# Mutating a helical minibinder against a cyanobacterial thermonuclease family protein

A protein surface that mixes hydrophobic side chains with charged and polar ones poses a double problem. A binder must cover the nonpolar patches while offering partners, or access to water, to the polar groups between them. Here such a surface belonged to a thermonuclease family protein from Synechococcaceae cyanobacterium SM2_3_2.

Target sequence: MKYNLIPLLFIPFLQTSRIHISDGDTIRLDNQRIRLACIDAPESDQPFGSQSTQRLSQIVGNGSNLQVRTVDRDRYGRTIAKLYVGDLYVQEQLVRDGLAWVYTQCLNRCPTTAGSLLRAQEEAQVYRRGVWSSDESIAPWQWRQR

Starting binder: SLEQRKRDIRESIKDNQSLRSALIRAYKRAVEALKSGKPSEFDRNEFKNIKKDLPKSREKLIKQMKELKKLQ

Computed backbone of the complex, before any changes:
Amino acid sequence: MKYNLIPLLFIPFLQTSRIHISDGDTIRLDNQRIRLACIDAPESDQPFGSQSTQRLSQIVGNGSNLQVRTVDRDRYGRTIAKLYVGDLYVQEQLVRDGLAWVYTQCLNRCPTTAGSLLRAQEEAQVYRRGVWSSDESIAPWQWRQR
Amino acid sequence: SLEQRKRDIRESIKDNQSLRSALIRAYKRAVEALKSGKPSEFDRNEFKNIKKDLPKSREKLIKQMKELKKLQ
């Protein structure tokens, strides 16, 4: 039986880019921390925090079709970016699902998509999705102050 | 170059106009939320933030338009 050398050549090259979902608005891609621009996800100890993280993981998958469009860097050196999977705007989908808030104070970083983000949030509010399903939900910036 | 600086300002104007349009729509929605029922603390906070940001975006747009006009 002849040994097939092709599988041996593939083993050293099977290492792919690694993506790690840190929380609902932060990922790590190939050792680079990326903050999703213009939204704020629930904190990990906040209601819907784990759901937001899981949803982001579902949307980005293994990262093979992930496009990172940098819009800024913060004072700690994190990349601040818009994320796309094909034509899907990741921030918009999270907001539409009610799993992130639009962070209006930073919308100047997302001028061409600010309208779509705000409409996605309105839709989530109207249909009472995720964080909007409770009248007592508070935003992450308010949660951090408690 | 002068031509590249003009192009950059034009792109910034388009970006700022898009943002302003979105903020104006959000402001109108926030006003309706304040009028129509029991506004949430989120609704009050959104109204306050947008009300503060709209004049700033308008002044930035005016400055950008004046700068572009001086370069032509």

Every structure and effect reported here came from a computational prediction of the complex, not from measurement. A script chose the mutations and applied each set to the current lead, the best design so far. The binder had 72 residues; all residues numbered above 100 belong to the target.

## Design 1: S40T/D43I

S40T/D43I produced a large predicted gain and became the current lead. The starting binder could not be placed reliably on the target, whereas this one could. Thr40, in a loop, only grazed Asp135, and Ile43, in helix 2, had no consistent partner, so their contacts did not explain the gain.

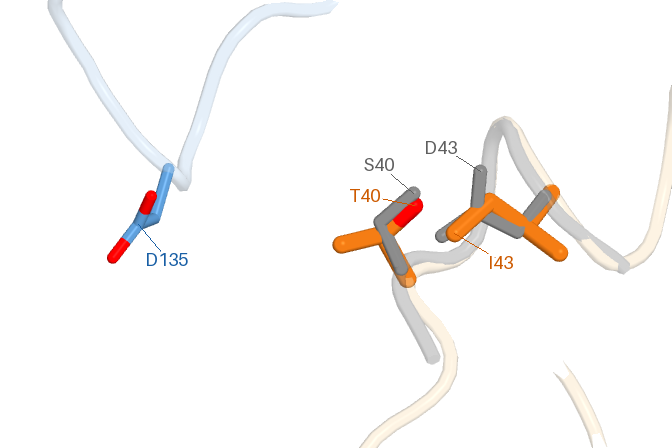
S40T/D43I near target Asp135, with old side chains in gray, new ones in orange and the target in blue. Only one of the repeated predictions is pictured each time, with dashes for its possible hydrogen bonds; the text follows the consensus of the predictions, so the two can differ.

## Design 2: L19P/E46G

L19P/E46G was predicted to be severely damaging. Leu19, in helix 1, had nestled against Leu107, Asn108 and Pro111, while Glu46, in helix 2, had brushed Thr104 and Gln121. The mutant had no dependable binding orientation. Proline and glycine both tend to destabilize helices, so either could have been responsible, as could removal of the leucine's packing.

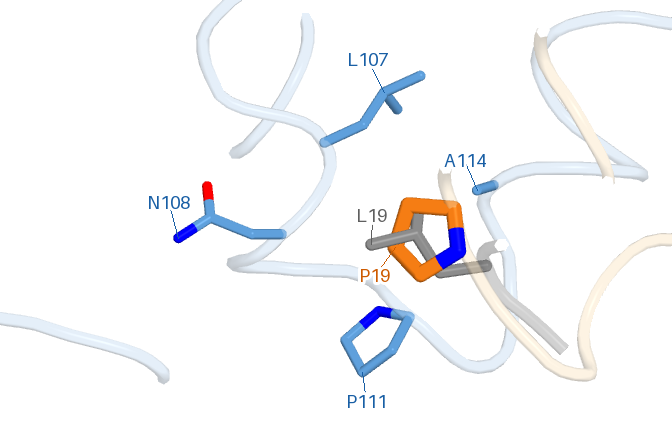
L19P beside target Leu107, Asn108, Pro111 and Ala114.

## Design 3: E41K/F42N

A large predicted loss followed E41K/F42N. In helix 2, Glu41 had scarcely reached Gln142, but Phe42 had lain against Trp101, Gln121, Trp132 and Trp141. Afterward the binder's placement became uncertain. Removing an aromatic ring from among three tryptophans was a plausible cause, although the charge reversal may have contributed.

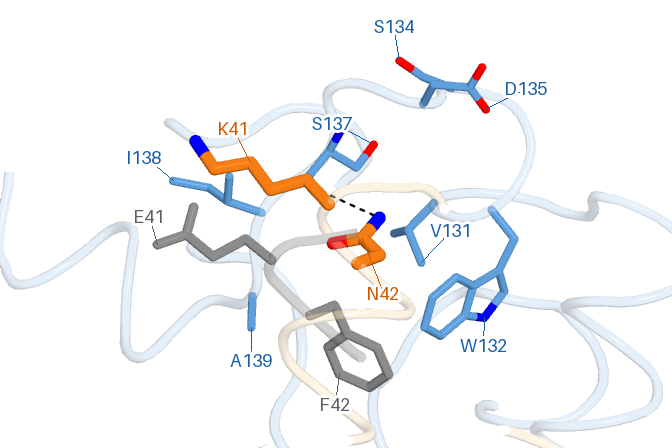
E41K/F42N with target residues including Trp132, Ser134, Asp135 and Ser137.

## Design 4: N45D

N45D was predicted to be advantageous and was carried forward. Asn45, in helix 2, had made only glancing contact with Trp141 and Gln142, whereas Asp45 formed a hydrogen bond to Trp141. A carboxylate is a stronger acceptor than an amide of similar size, which probably explained the gain.

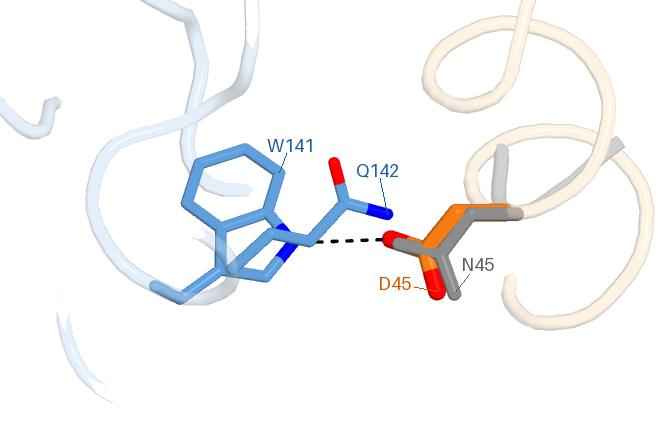
N45D beside target Trp141 and Gln142.

## Design 5: V31L/E46Y/D53A

V31L/E46Y/D53A gave a predicted gain, and all three mutations entered the current lead. Glu46 had hydrogen-bonded to Gln121; Tyr46 instead rested against Thr104 and Leu118. Position 31, in helix 1, stayed clear of the target, and Ala53, in helix 2, gave up a marginal contact with Thr104.

Elsewhere, Asp15 reached Thr112, while Ser18, Ala26 and Phe42 each lost a contact. Covering hydrophobic Leu118 with a ring was the likeliest benefit, but the tyrosine was not tested alone.

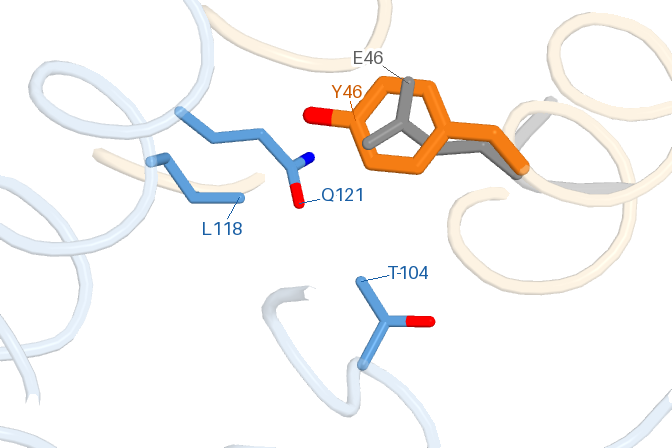
E46Y with target Thr104, Leu118 and Gln121.

## Design 6: R29H/F42V

For R29H/F42V, the predicted loss was large. His29, in helix 1, still touched Glu122 but lacked the arginine's salt bridge, as expected of a shorter, mostly neutral side chain. Val42 kept Trp132 but exchanged Trp101 for Ser137 and Ile138. Either the lost charge pair or the reduced aromatic packing could have mattered.

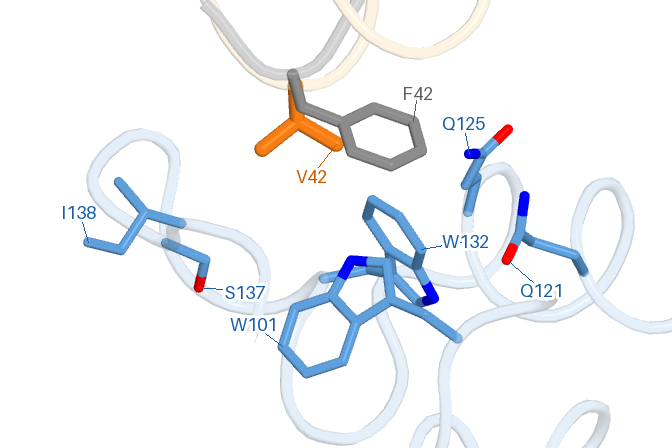
F42V with target residues including Trp101, Trp132, Ser137 and Ile138.

## Design 7: R25H/R29K

R25H/R29K was predicted to be damaging. Both arginines, a turn apart in helix 1, had formed salt bridges with Glu122. His25 hardly reached that glutamate, and Lys29 lay against it without pairing. Leaving the carboxylate with neither partner was a reasonable explanation.

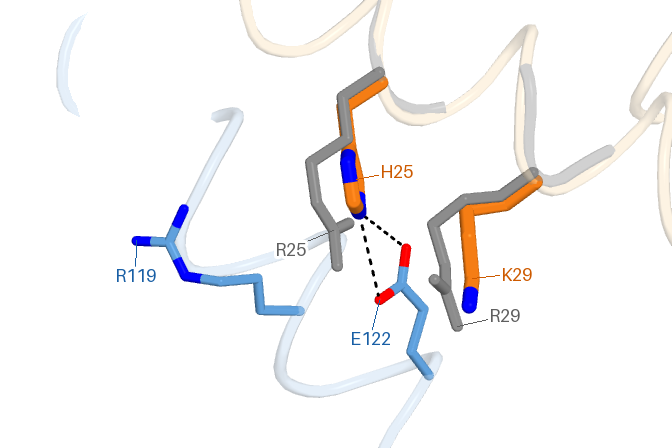
R25H/R29K opposite target Arg119 and Glu122.

## Design 8: D15N/D45N

D15N/D45N was predicted to be tolerated, with no clear change, so the current lead stood. In helix 1, Asn15 kept Pro111 but released Thr112. Asn45 lost the hydrogen bond to Trp141, and Arg25 lost its salt bridge. Meanwhile, Ser18 regained a hydrogen bond to the Pro111 backbone and Ala26 returned to Leu118, perhaps offsetting these and other lost contacts.

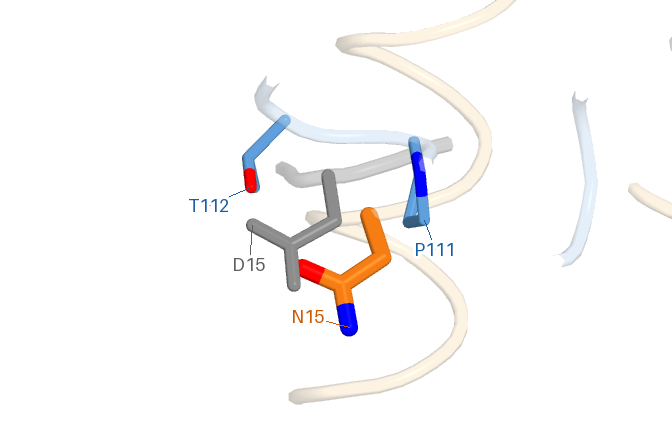
D15N beside target Pro111 and Thr112.

## Design 9: L19A/F42M

L19A/F42M brought a large predicted loss. Ala19 still met Leu107 and Asn108 but fell short of Pro111, and Met42 lay against Gln125 and Trp132, having left Trp101. New contacts elsewhere, including Leu23 with Leu107, apparently could not make up for thinner packing at one or both mutated sites.

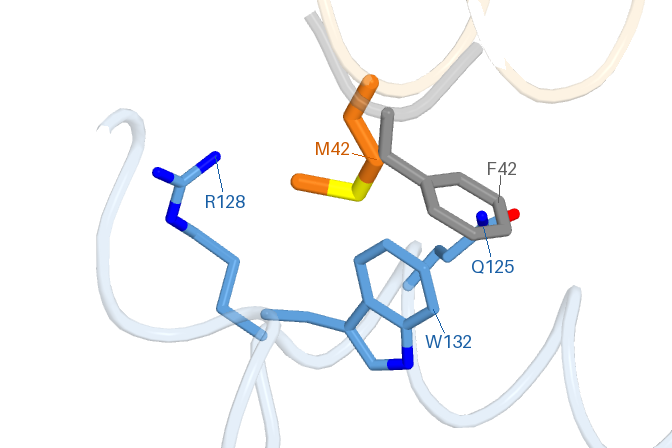
F42M with target Gln125, Arg128 and Trp132, the old binder superimposed on the new pose.

## Design 10: T40I/F42L

The pair T40I/F42L was predicted to be damaging. Ile40 lost the threonine's faint contact with Asp135, and Leu42 retained Trp132 but not Trp101. The Arg25 salt bridge and Asp45 hydrogen bond also disappeared. Hydrophobicity alone seemed insufficient at position 42, although the loop mutation may have shared the blame.

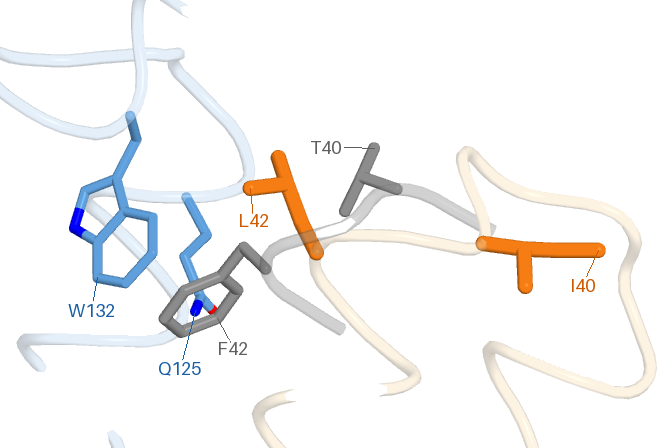
T40I/F42L with target Gln125 and Trp132, the old binder superimposed on the new pose.

## Design 11: R29K

On its own, R29K was predicted to be neutral, and it was not adopted. Lys29 stayed against Glu122 without the arginine's salt bridge, so that bridge appeared dispensable while Arg25 remained. By inference, the loss in design 7 arose from R25H, alone or in combination with the lysine.

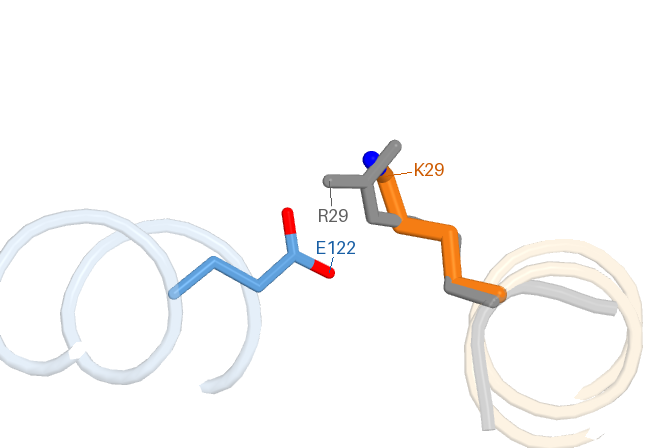
R29K beside target Glu122.

## Design 12: R25Q/N49F

R25Q/N49F was predicted to be strongly damaging. Gln25 replaced the salt bridge to Glu122 with a slight touch. In helix 2, Asn49 had rested on Gln105, whereas Phe49 pressed against Thr104 and Leu107. Leu19 lost Leu107, and Asp45 lost its bond to Trp141. The ring may have crowded out existing packing, but its effect could not be separated from that of the lost charge.

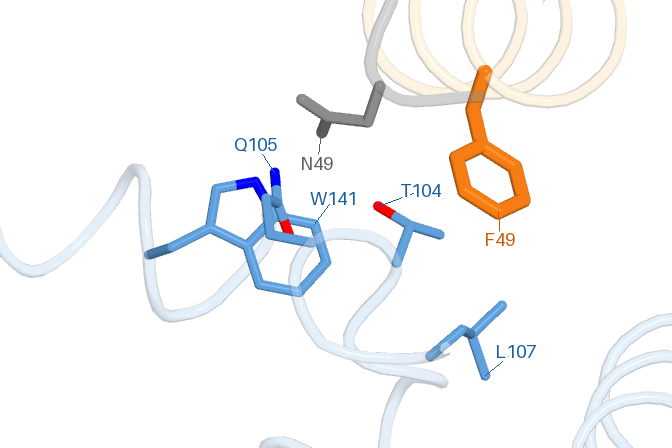
N49F with target Thr104, Gln105, Leu107 and Trp141.

## Design 13: T40S/N49G

A predicted loss accompanied T40S/N49G. Ser40 no longer reached Asp135, and Gly49 merely skimmed Thr104 and Gln105. Glycine removed the asparagine's packing against Gln105 and may have loosened the helix, though reverting position 40 could also have cost something.

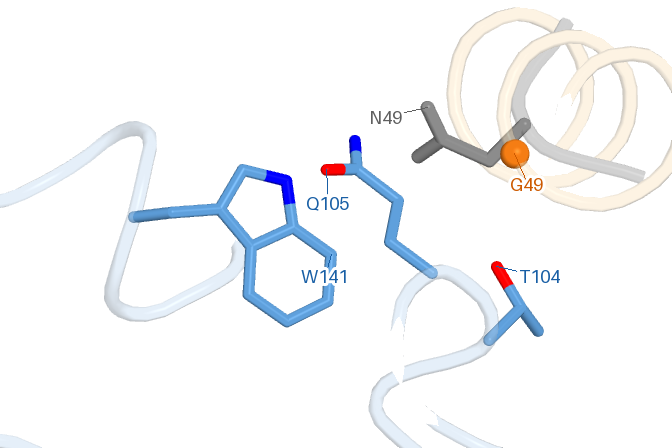
N49G with target Thr104, Gln105 and Trp141.

## Design 14: F42Q/P55V

F42Q/P55V was predicted to be advantageous and became the current lead. Gln42 gave up Trp101 but stayed against Trp132 and added a hydrogen bond to the Ser134 backbone. The binder shifted, bringing Ala26 onto Leu118 and letting Tyr46 bond to that residue's backbone. The Asp15 contact with Thr112, the Arg25 salt bridge and the Asp45 hydrogen bond were lost, and Arg29 approached the similarly charged Arg119.

Glutamine may have suited this site by combining packing with a polar tip. However, although position 55 had no stable target contact in either design, removing proline from helix 2 could also have helped.

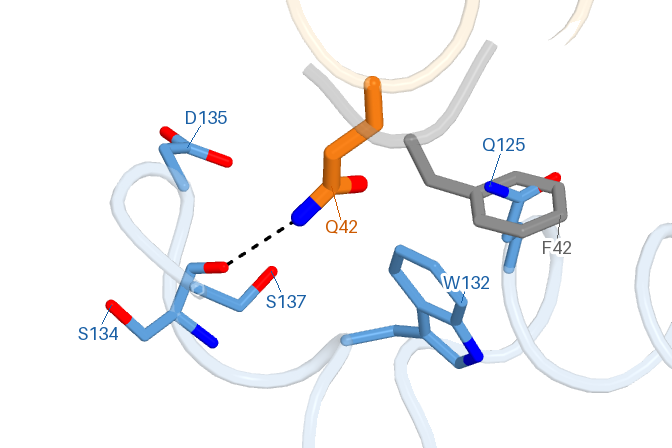
F42Q with target residues including Trp132 and Ser134, the old binder superimposed on the new pose.

## Design 15: A26W

A26W caused a large predicted loss. Ala26, in helix 1, had fitted against Leu118, and Trp26 touched both Leu118 and Arg119. Despite new hydrogen bonds from Gln42 and Asn49, Arg29 lost its packing against Glu122 and Tyr46 lost its backbone bond. The bulky indole probably pushed these neighbors out of position.

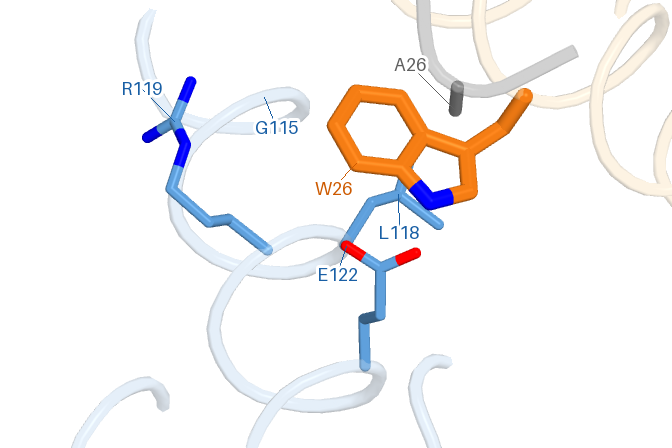
A26W with target Gly115, Leu118, Arg119 and Glu122.

## Design 16: R29Q/Y46R

R29Q/Y46R was predicted to be severely damaging. Arg29 had paired with Glu122, while Tyr46 had covered Leu118, Gln121 and Glu122, hydrogen-bonding to the glutamate and the Leu118 backbone. With both replaced, no reliable complex emerged. Losing the ring and the salt bridge together probably undermined the center of the interface.

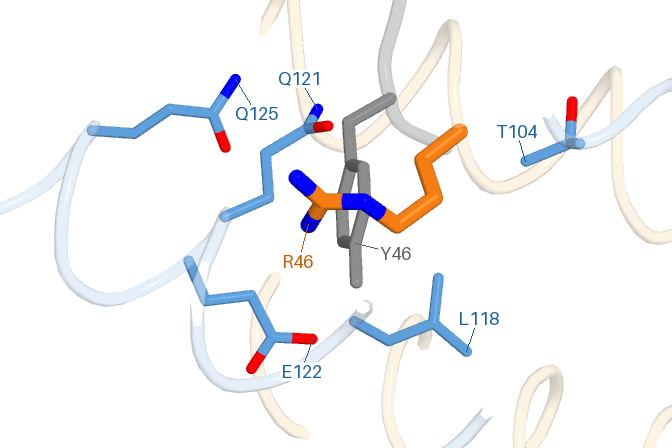
Y46R superimposed on the earlier design's pose, with target Thr104, Leu118, Gln121, Glu122 and Gln125.

## The combined mutations: V31L/S40T/F42Q/D43I/N45D/E46Y/D53A/P55V

Design 14 was the best overall, with a confidently modelled interface and a large predicted gain over the start.

Final binder: SLEQRKRDIRESIKDNQSLRSALIRAYKRALEALKSGKPTEQIRDYFKNIKKALVKSREKLIKQMKELKKLQ

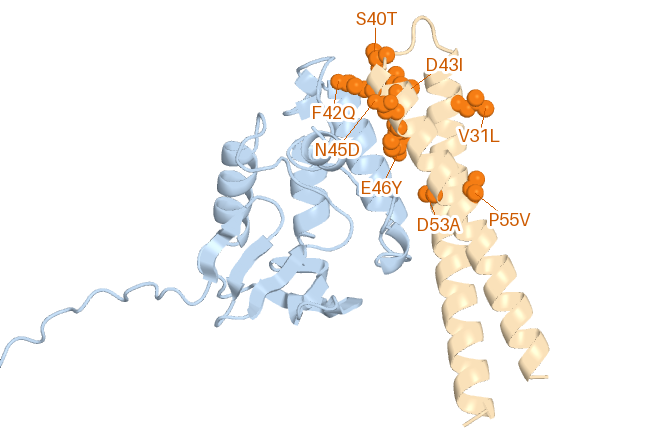
The final complex, with the target in pale blue, the binder in pale orange and side chains that differ from the start as orange spheres.

On helix 1, the predictions favored leucine at position 19 against Leu107, Asn108 and Pro111, supported by Asp15 and Ser18 at Pro111 and by Ala22 at Ala114. They also favored a small residue at 26 facing Leu118, and positive charge at 25 and 29 near Glu122, with lysine tolerated at 29.

On helix 2, they favored tyrosine at 46, which joined Ile50 in covering Leu118, and a residue at 42 able to lie against Trp132: phenylalanine or, alongside Val55, a glutamine that also bonded to the Ser134 backbone. Lys56 added a hydrogen bond to the Gln105 backbone.

The clearest feature to avoid was bulk at 26. Less certainly, because they came in paired mutations, the predictions disfavored new prolines or glycines at helical contact positions, a shortened side chain at 19, loss of charge at 25, asparagine or nonaromatic hydrophobic residues at 42, arginine at 46 and phenylalanine at 49.